# How a Nanobody Meets a DNA N-6-adenine-methyltransferase

## The surface under the binder

The target is a DNA N-6-adenine-methyltransferase, an enzyme that adds a methyl group to adenine in DNA; the chain used here may be only one domain of it. The binder is a nanobody, which covers a surface of mixed character. One part is nonpolar and rich in rings: target Tyr69, Pro96, Phe124, Pro132 and Phe133. Around it lie positive charges, notably target Arg71, Arg98, Arg121 and Lys42, and the polar loop residue Asn66.

Structures and effects alike are computed from modelled interfaces; no experiment has tested them.

Target sequence: MNTDLMFSSKTDLWYTPIDFYEGLNSEFNFTLDPCSTHKNAKCAKHFTEDDNGLLQNWGGEVVFCNPPYGRVLKEWVKKASDEAKKPNTTVVMLIPARTDTTYFHDYIYNKAKEVRFIRGRLKFGGSKNAAPFPSMVVVF

Starting nanobody: EVQLVESGGGLVQAGGSLRLFCAASGFTVEDYYMAWLRQAPGKRREWVALIDVDERTEYADSVKDRFTISRDNAKNTVSLQMNSLKPEDTAIYFCARIYNGSRLLWGQGTQVTVSS

Residues are numbered sequentially along each chain, not by an antibody scheme. Each step applies its mutations to the current lead, the best design so far. A mutated design replaces the lead only if it scores better in the calculation. Before reading each outcome, try to guess it from the chemistry.

## The tip of CDR3

The first step combines N100L + G101T + S102L. In the starting design, the Asn100 side chain hydrogen-bonds to the backbone of target Asn66 and lies against target Tyr69. Gly101 uses its own backbone to hydrogen-bond with both of those target residues. Ser102 pairs backbone to backbone with target Tyr15 and hydrogen-bonds to target Thr16 and Asn66.

Predicted binding is greatly reduced, and the starting design remains the current lead. The model gives no reliable placement for the three new residues, so their contacts can't be read. A likely factor is that leucine side chains cannot replace the hydrogen bonds of Asn100 and Ser102.

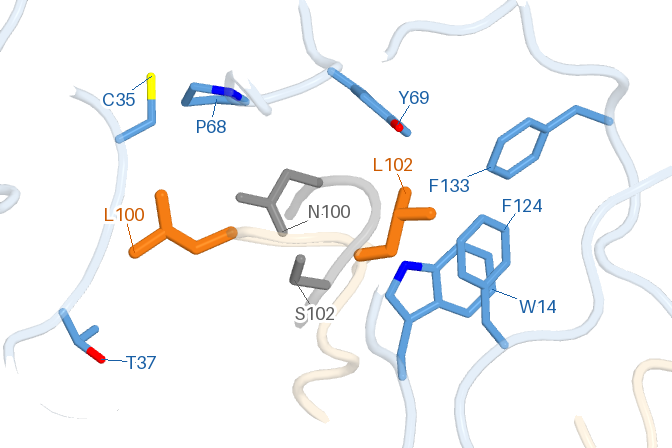
Close-up of N100L and S102L laid onto the earlier design's pose, near target Tyr69, Phe124 and Phe133, with old side chains gray, new ones orange and target residues blue. Here and below, any dashes link polar atoms that lie close in one sampled model; some don't hold up in repeat predictions, and the text doesn't count them.

## CDR1, CDR2 and the CDR3 tip

The next step brings Y33M + D52Y + G101I. Tyr33 in CDR1 touches target Pro96 and Phe133, Asp52 in CDR2 forms a salt bridge with target Arg98, and Gly101 makes the backbone hydrogen bonds described above.

The modelled interface improves by a large margin, and this design becomes the current lead. Met33 now rests on target Tyr69 and Phe133, while Tyr52 keeps contact with Arg98 without the salt bridge. Ile101 reaches target Tyr69, Leu94, Leu122, Phe124 and Phe133. Some framework contacts with target Lys128 and Asn129 disappear. The nonpolar match around Ile101 probably helps, though the three mutations are not separated.

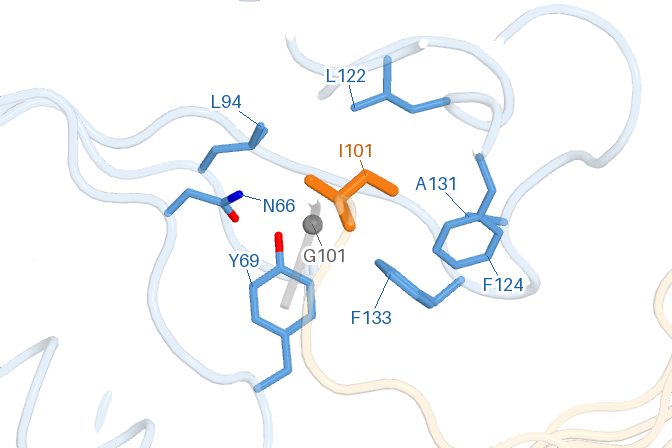
Close-up of G101I beside target Tyr69, Leu94, Leu122, Phe124 and Phe133.

The following step pairs D31P + N100S. Asp31 in CDR1 forms a salt bridge with target Arg71 and also pairs with it through the backbone. Asn100 still hydrogen-bonds to the backbone of target Asn66.

The combination is predicted to be very harmful, so the lead stays. Pro31 keeps the backbone pairing but not the salt bridge, and Ser100 makes only slight contact with target Asn66, Pro67, Pro68 and Tyr69. The likely cost is the loss of polar interactions at both positions; their shares remain unknown.

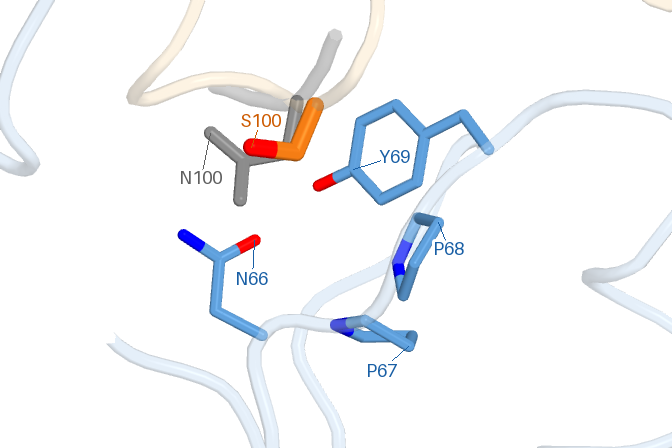
Close-up of N100S beside target Asn66, Pro67, Pro68 and Tyr69.

Next come V53A + Y99F + S102D. Val53 in CDR2 touches target Gly70 and Arg71. Tyr99 in CDR3 lies on target Pro68 and pairs with the backbone of target Tyr69. Ser102 hydrogen-bonds to target Asn66.

The change is favored by the calculation, and the new design takes over as the current lead. Ala53 and Phe99 keep the contacts of the residues they replace. Asp102 keeps the hydrogen bond to Asn66 and adds a salt bridge with target Lys42, even as Glu58 loses its own with target Arg121. The new pairing of opposite charges at Lys42 is a plausible source of the gain, but the step does not isolate it.

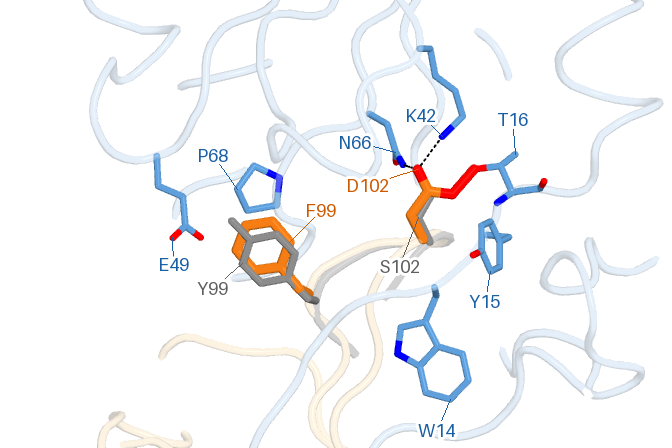
Close-up of S102D and Y99F with target Lys42, Asn66 and Pro68.

Now M33Y + A53V + I101L are tried together. Met33 sits on target Tyr69 and Phe133, Ala53 on Gly70 and Arg71, and Ile101 among target Tyr69, Leu122, Phe124 and Phe133.

Predicted binding is reduced, and the lead is kept. Yet Tyr33 gains a hydrogen bond to the backbone of target Tyr69 and touches Gly70 and Pro96 as well. Val53 retains its contacts, and Leu101 exchanges Leu122 for Leu94. These contacts do not explain the result, a reminder that a longer contact list does not guarantee a better prediction.

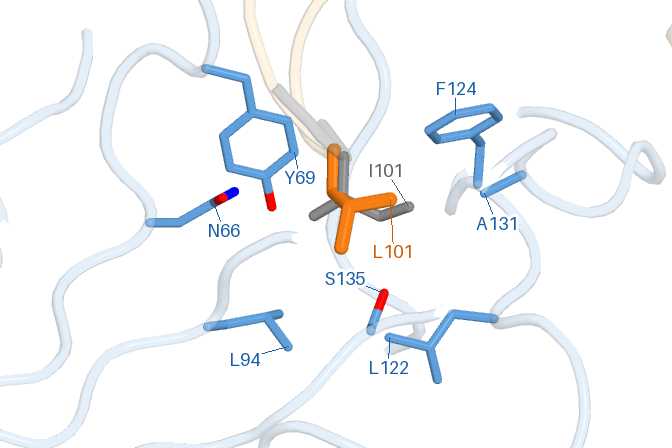
Close-up of I101L beside target Tyr69, Leu94, Leu122 and Phe124.

## CDR2 and the lysine side of CDR3

This step makes L50S + Y52I + D102Q. Leu50 rests on target Pro132, Tyr52 lies against target Arg98, and Asp102 holds its salt bridge with Lys42 and hydrogen bond to Asn66.

The modelled interface deteriorates sharply, and the lead is unchanged. Ser50 still meets Pro132, but Ile52 makes only a slight contact with Arg98, and neighboring Asp54 loses its salt bridge with that arginine. Gln102 keeps the hydrogen bond to Asn66 but, being neutral, cannot keep the salt bridge with Lys42. That loss of charge pairing probably contributes.

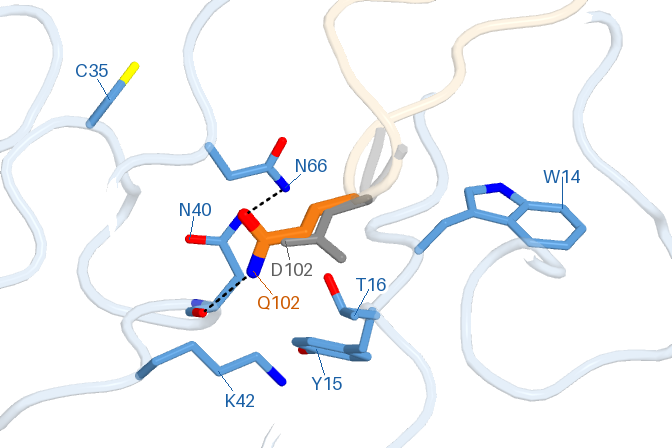
Close-up of D102Q beside target Trp14, Tyr15, Lys42 and Asn66.

The next pair is E30Q + D102V. Glu30 in CDR1 forms a salt bridge with target Arg71, and Asp102 forms one with target Lys42.

The pair is disfavored by the calculation, and the lead survives. Gln30 has little contact with Arg71. Val102 turns to target Tyr15 and Thr16, with a backbone pairing to Tyr15, and gives up both Lys42 and Asn66. Replacing two negative side chains with neutral ones beside positive target residues is the probable cost.

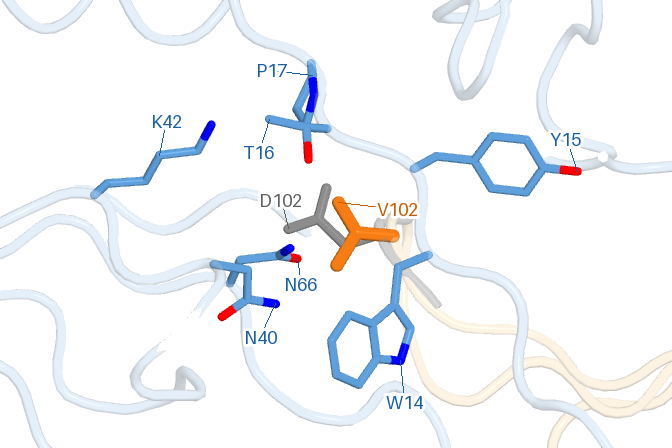
Close-up of D102V beside target Tyr15, Thr16, Lys42 and Asn66.

## CDR2 and the far end of CDR3

Here the mutations are Y52P + D54G + L104M. Tyr52 lies against target Arg98, Asp54 forms a salt bridge with the same arginine, and Leu104 in CDR3 touches target Phe124.

The outcome is predicted to be strongly harmful, leaving the lead in place. Pro52 has only a weak contact with Arg98, and Gly54 has no lasting contact with the target. Glu58 picks up a salt bridge with Arg98, while Met104 stays on Phe124. The loss of Asp54's negative charge is a reasonable suspect, although Glu58 partly takes over its role.

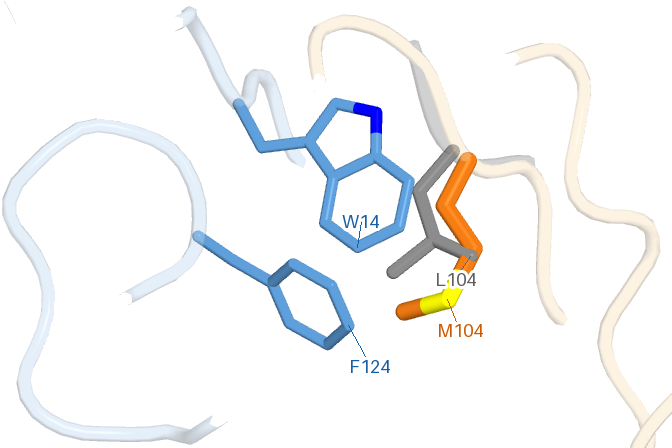
Close-up of L104M beside target Trp14 and Phe124.

L50Q + R103K follow. Leu50 rests on target Pro132, and Arg103 in CDR3 only grazes target Thr37 and Asn40.

Predicted binding is again greatly reduced, and the lead stands. Gln50 remains on Pro132 and even gains a hydrogen bond to its backbone, while Lys103 has no stable contact. The contacts do not account for so large a drop.

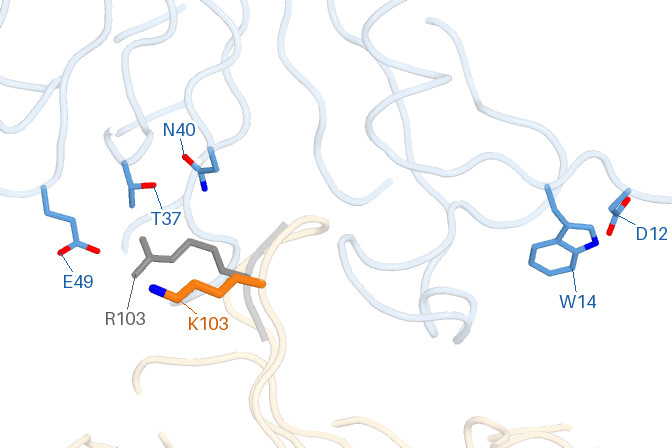
Close-up of R103K near target Trp14, Thr37, Asn40 and Glu49.

The next step joins D54Y + L104P. Asp54 holds its salt bridge with target Arg98, and Leu104 lies on target Phe124.

This is predicted to be harmful, so the lead is retained. Tyr54 moves to target Arg71, Pro104 keeps Phe124, and Trp106 gains contact with that same ring. As tyrosine is neutral, the lost salt bridge with Arg98 is a likely factor.

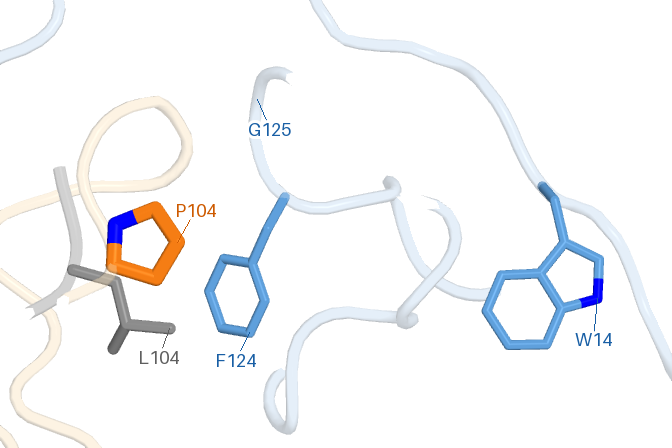
Close-up of L104P beside target Trp14, Phe124 and Gly125.

Then come E30Q + I98R + R103G. Glu30 forms a salt bridge with target Arg71, Ile98 in CDR3 sits on target Pro132 and Phe133, and Arg103 lies at the edge near Thr37 and Asn40.

The calculation disfavors the trio heavily, and the lead carries on. None of the new residues has a trustworthy modelled position. One plausible problem is the placing of a charged arginine where Ile98 had met nonpolar target side chains.

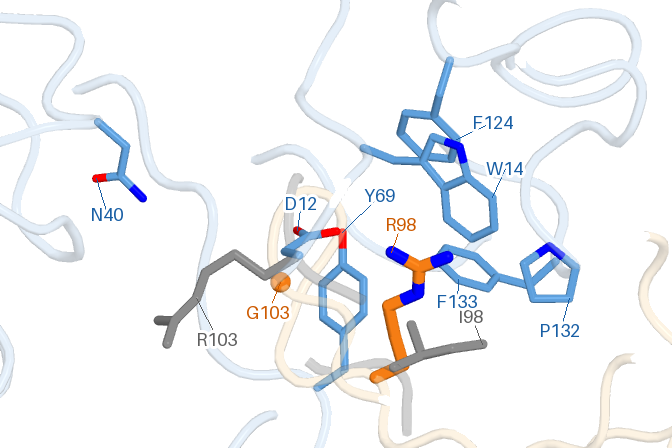
Close-up of I98R and R103G near target Trp14, Asn40, Phe124, Pro132 and Phe133.

L50F + Y52W + L105N are next. Leu50 touches target Pro132, Tyr52 lies against target Arg98, and Leu105 has no steady partner.

Predicted binding is reduced, and the lead remains. Phe50 still touches Pro132, Trp52 adds target Pro96 and Phe133 to Arg98, and Asn105 hydrogen-bonds to target Thr11. Met33 loses Tyr69, but overall the contacts offer no clear explanation.

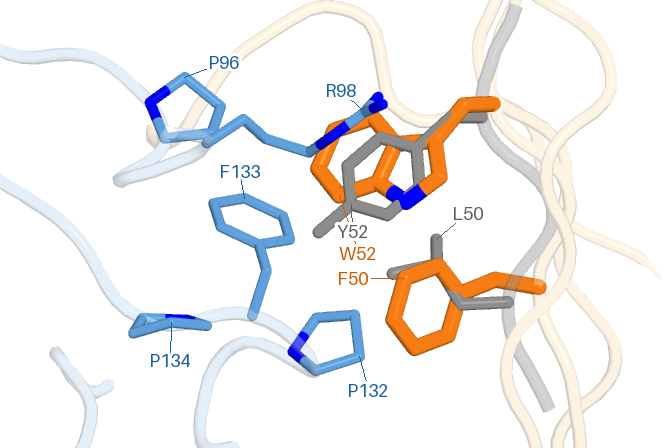
Close-up of Y52W and L50F beside target Pro96, Arg98, Pro132 and Phe133.

## Along CDR3

This step tests N100T + D102S. Asn100 hydrogen-bonds to the backbone of target Asn66 and touches Tyr69, while Asp102 binds target Lys42 and Asn66.

The modelled interface deteriorates severely, and the lead holds. Thr100 touches Asn66 and Pro67 without the hydrogen bond, and Ser102 shifts to target Trp14 and Tyr15, leaving Lys42. Ile98 also loses Pro132 and Phe133, although framework contacts with Lys128 and Asn129 return. Lost polar interactions at positions 100 and 102 probably matter.

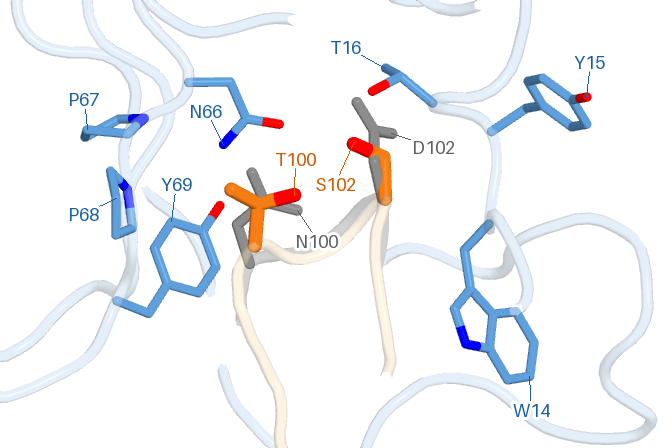
Close-up of D102S and N100T beside target Trp14, Tyr15, Asn66, Pro67 and Tyr69.

Y32I + L104S come next. Tyr32 in CDR1 brushes target Gly70, and Leu104 lies on target Phe124.

The change is predicted to be harmful, and the lead does not move. Ile32 behaves much like Tyr32, but Ser104 leaves Phe124 for slight contacts with target Asp12 and Trp14. Serine is smaller and more polar than leucine, which likely suits this nonpolar spot less well.

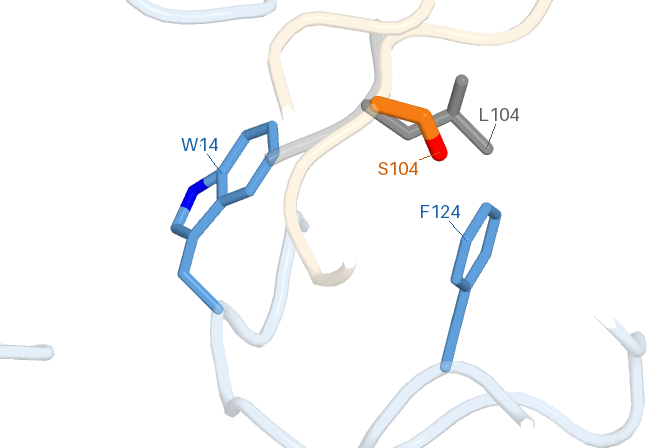
Close-up of L104S beside target Trp14 and Phe124.

Now I98F + L104I are introduced together. Ile98 sits on target Pro132 and Phe133, and Leu104 on target Phe124.

The pair is predicted to be helpful and becomes the current lead. Phe98 keeps both partners and adds Phe124; Ile104 keeps Phe124. Elsewhere, Glu58 regains its salt bridge with target Arg121, and Ile101 touches target Ala131. The larger aromatic surface of Phe98 may help, but the pair is not separated.

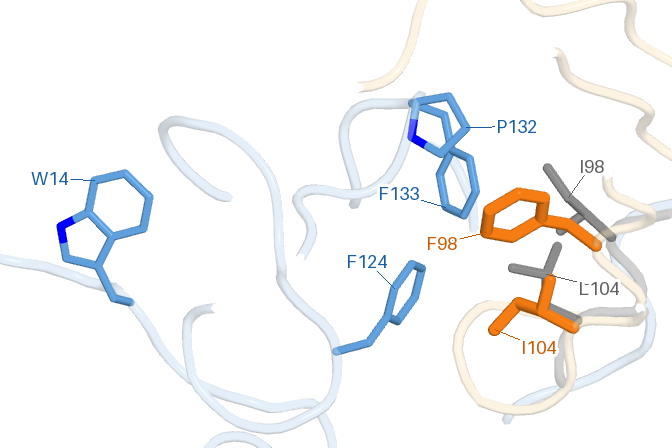
Close-up of I98F and L104I beside target Phe124, Pro132 and Phe133.

## CDR1 beside CDR2

The last step combines M33Y + Y52L. Met33 touches target Tyr69, Pro96 and Phe133, and Tyr52 lies against target Arg98.

Predicted binding is reduced, so the lead stays. Tyr33 keeps its partners and adds Gly70, and Leu52 remains on Arg98. However, Glu58 loses its salt bridge with Arg121, and Arg56 loses contact with Arg98. The loss of Glu58's charge pairing may contribute.

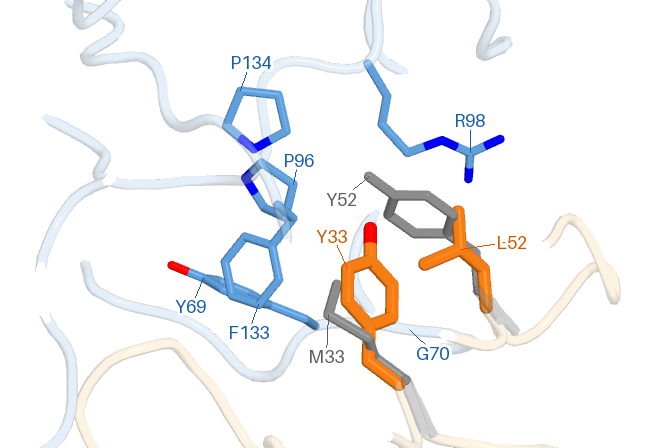
Close-up of M33Y and Y52L beside target Tyr69, Gly70, Pro96, Arg98 and Phe133.

The overall best design is therefore the one carrying I98F + L104I on top of the earlier accepted mutations, and it is predicted to be far better than the start.

Final nanobody: EVQLVESGGGLVQAGGSLRLFCAASGFTVEDYMMAWLRQAPGKRREWVALIYADERTEYADSVKDRFTISRDNAKNTVSLQMNSLKPEDTAIYFCARFFNIDRILWGQGTQVTVSS

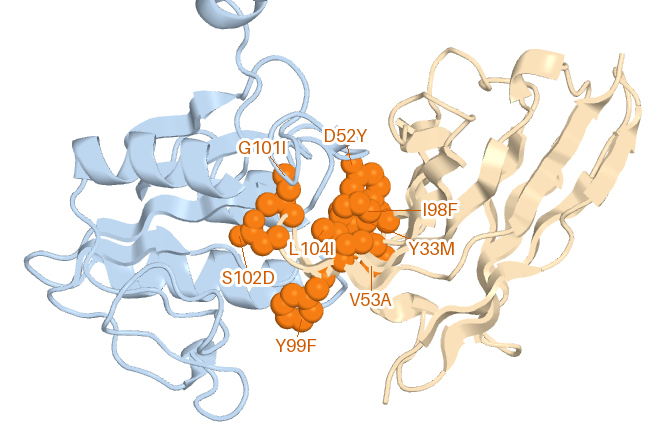
The whole final complex, with the target pale blue, the binder pale orange, and the side chains that differ from the start shown as orange spheres.

## What this target wants from a binder

The predictions favor a nonpolar center with well-placed charges around it. In CDR3, Phe98, Ile101 and Ile104 cover the region of target Tyr69, Phe124, Pro132 and Phe133. Arginine at 98 and serine at 104 both appear in losing combinations, so charged or small polar side chains look risky there.

Around this center, negative side chains face positive target residues: Glu30 and Asp31 meet Arg71, Asp54 meets Arg98, Glu58 meets Arg121, and Asp102 meets Lys42. Every neutral replacement tried at 30, 31, 54 or 102 belongs to a losing step, so keeping those charges is the safer choice. Charge is not a rule everywhere, since Asp52 gives way to tyrosine in a winning combination.

Asn100 should keep its side-chain hydrogen bond to the backbone of Asn66; leucine, serine and threonine all occur in losing steps. The predictions also favor Leu50, Met33 and Tyr52 over the alternatives tried from the later leads, though the contacts often fail to say why. Because every step changes several residues at once, these remain preferences for whole combinations, not proven effects of single mutations.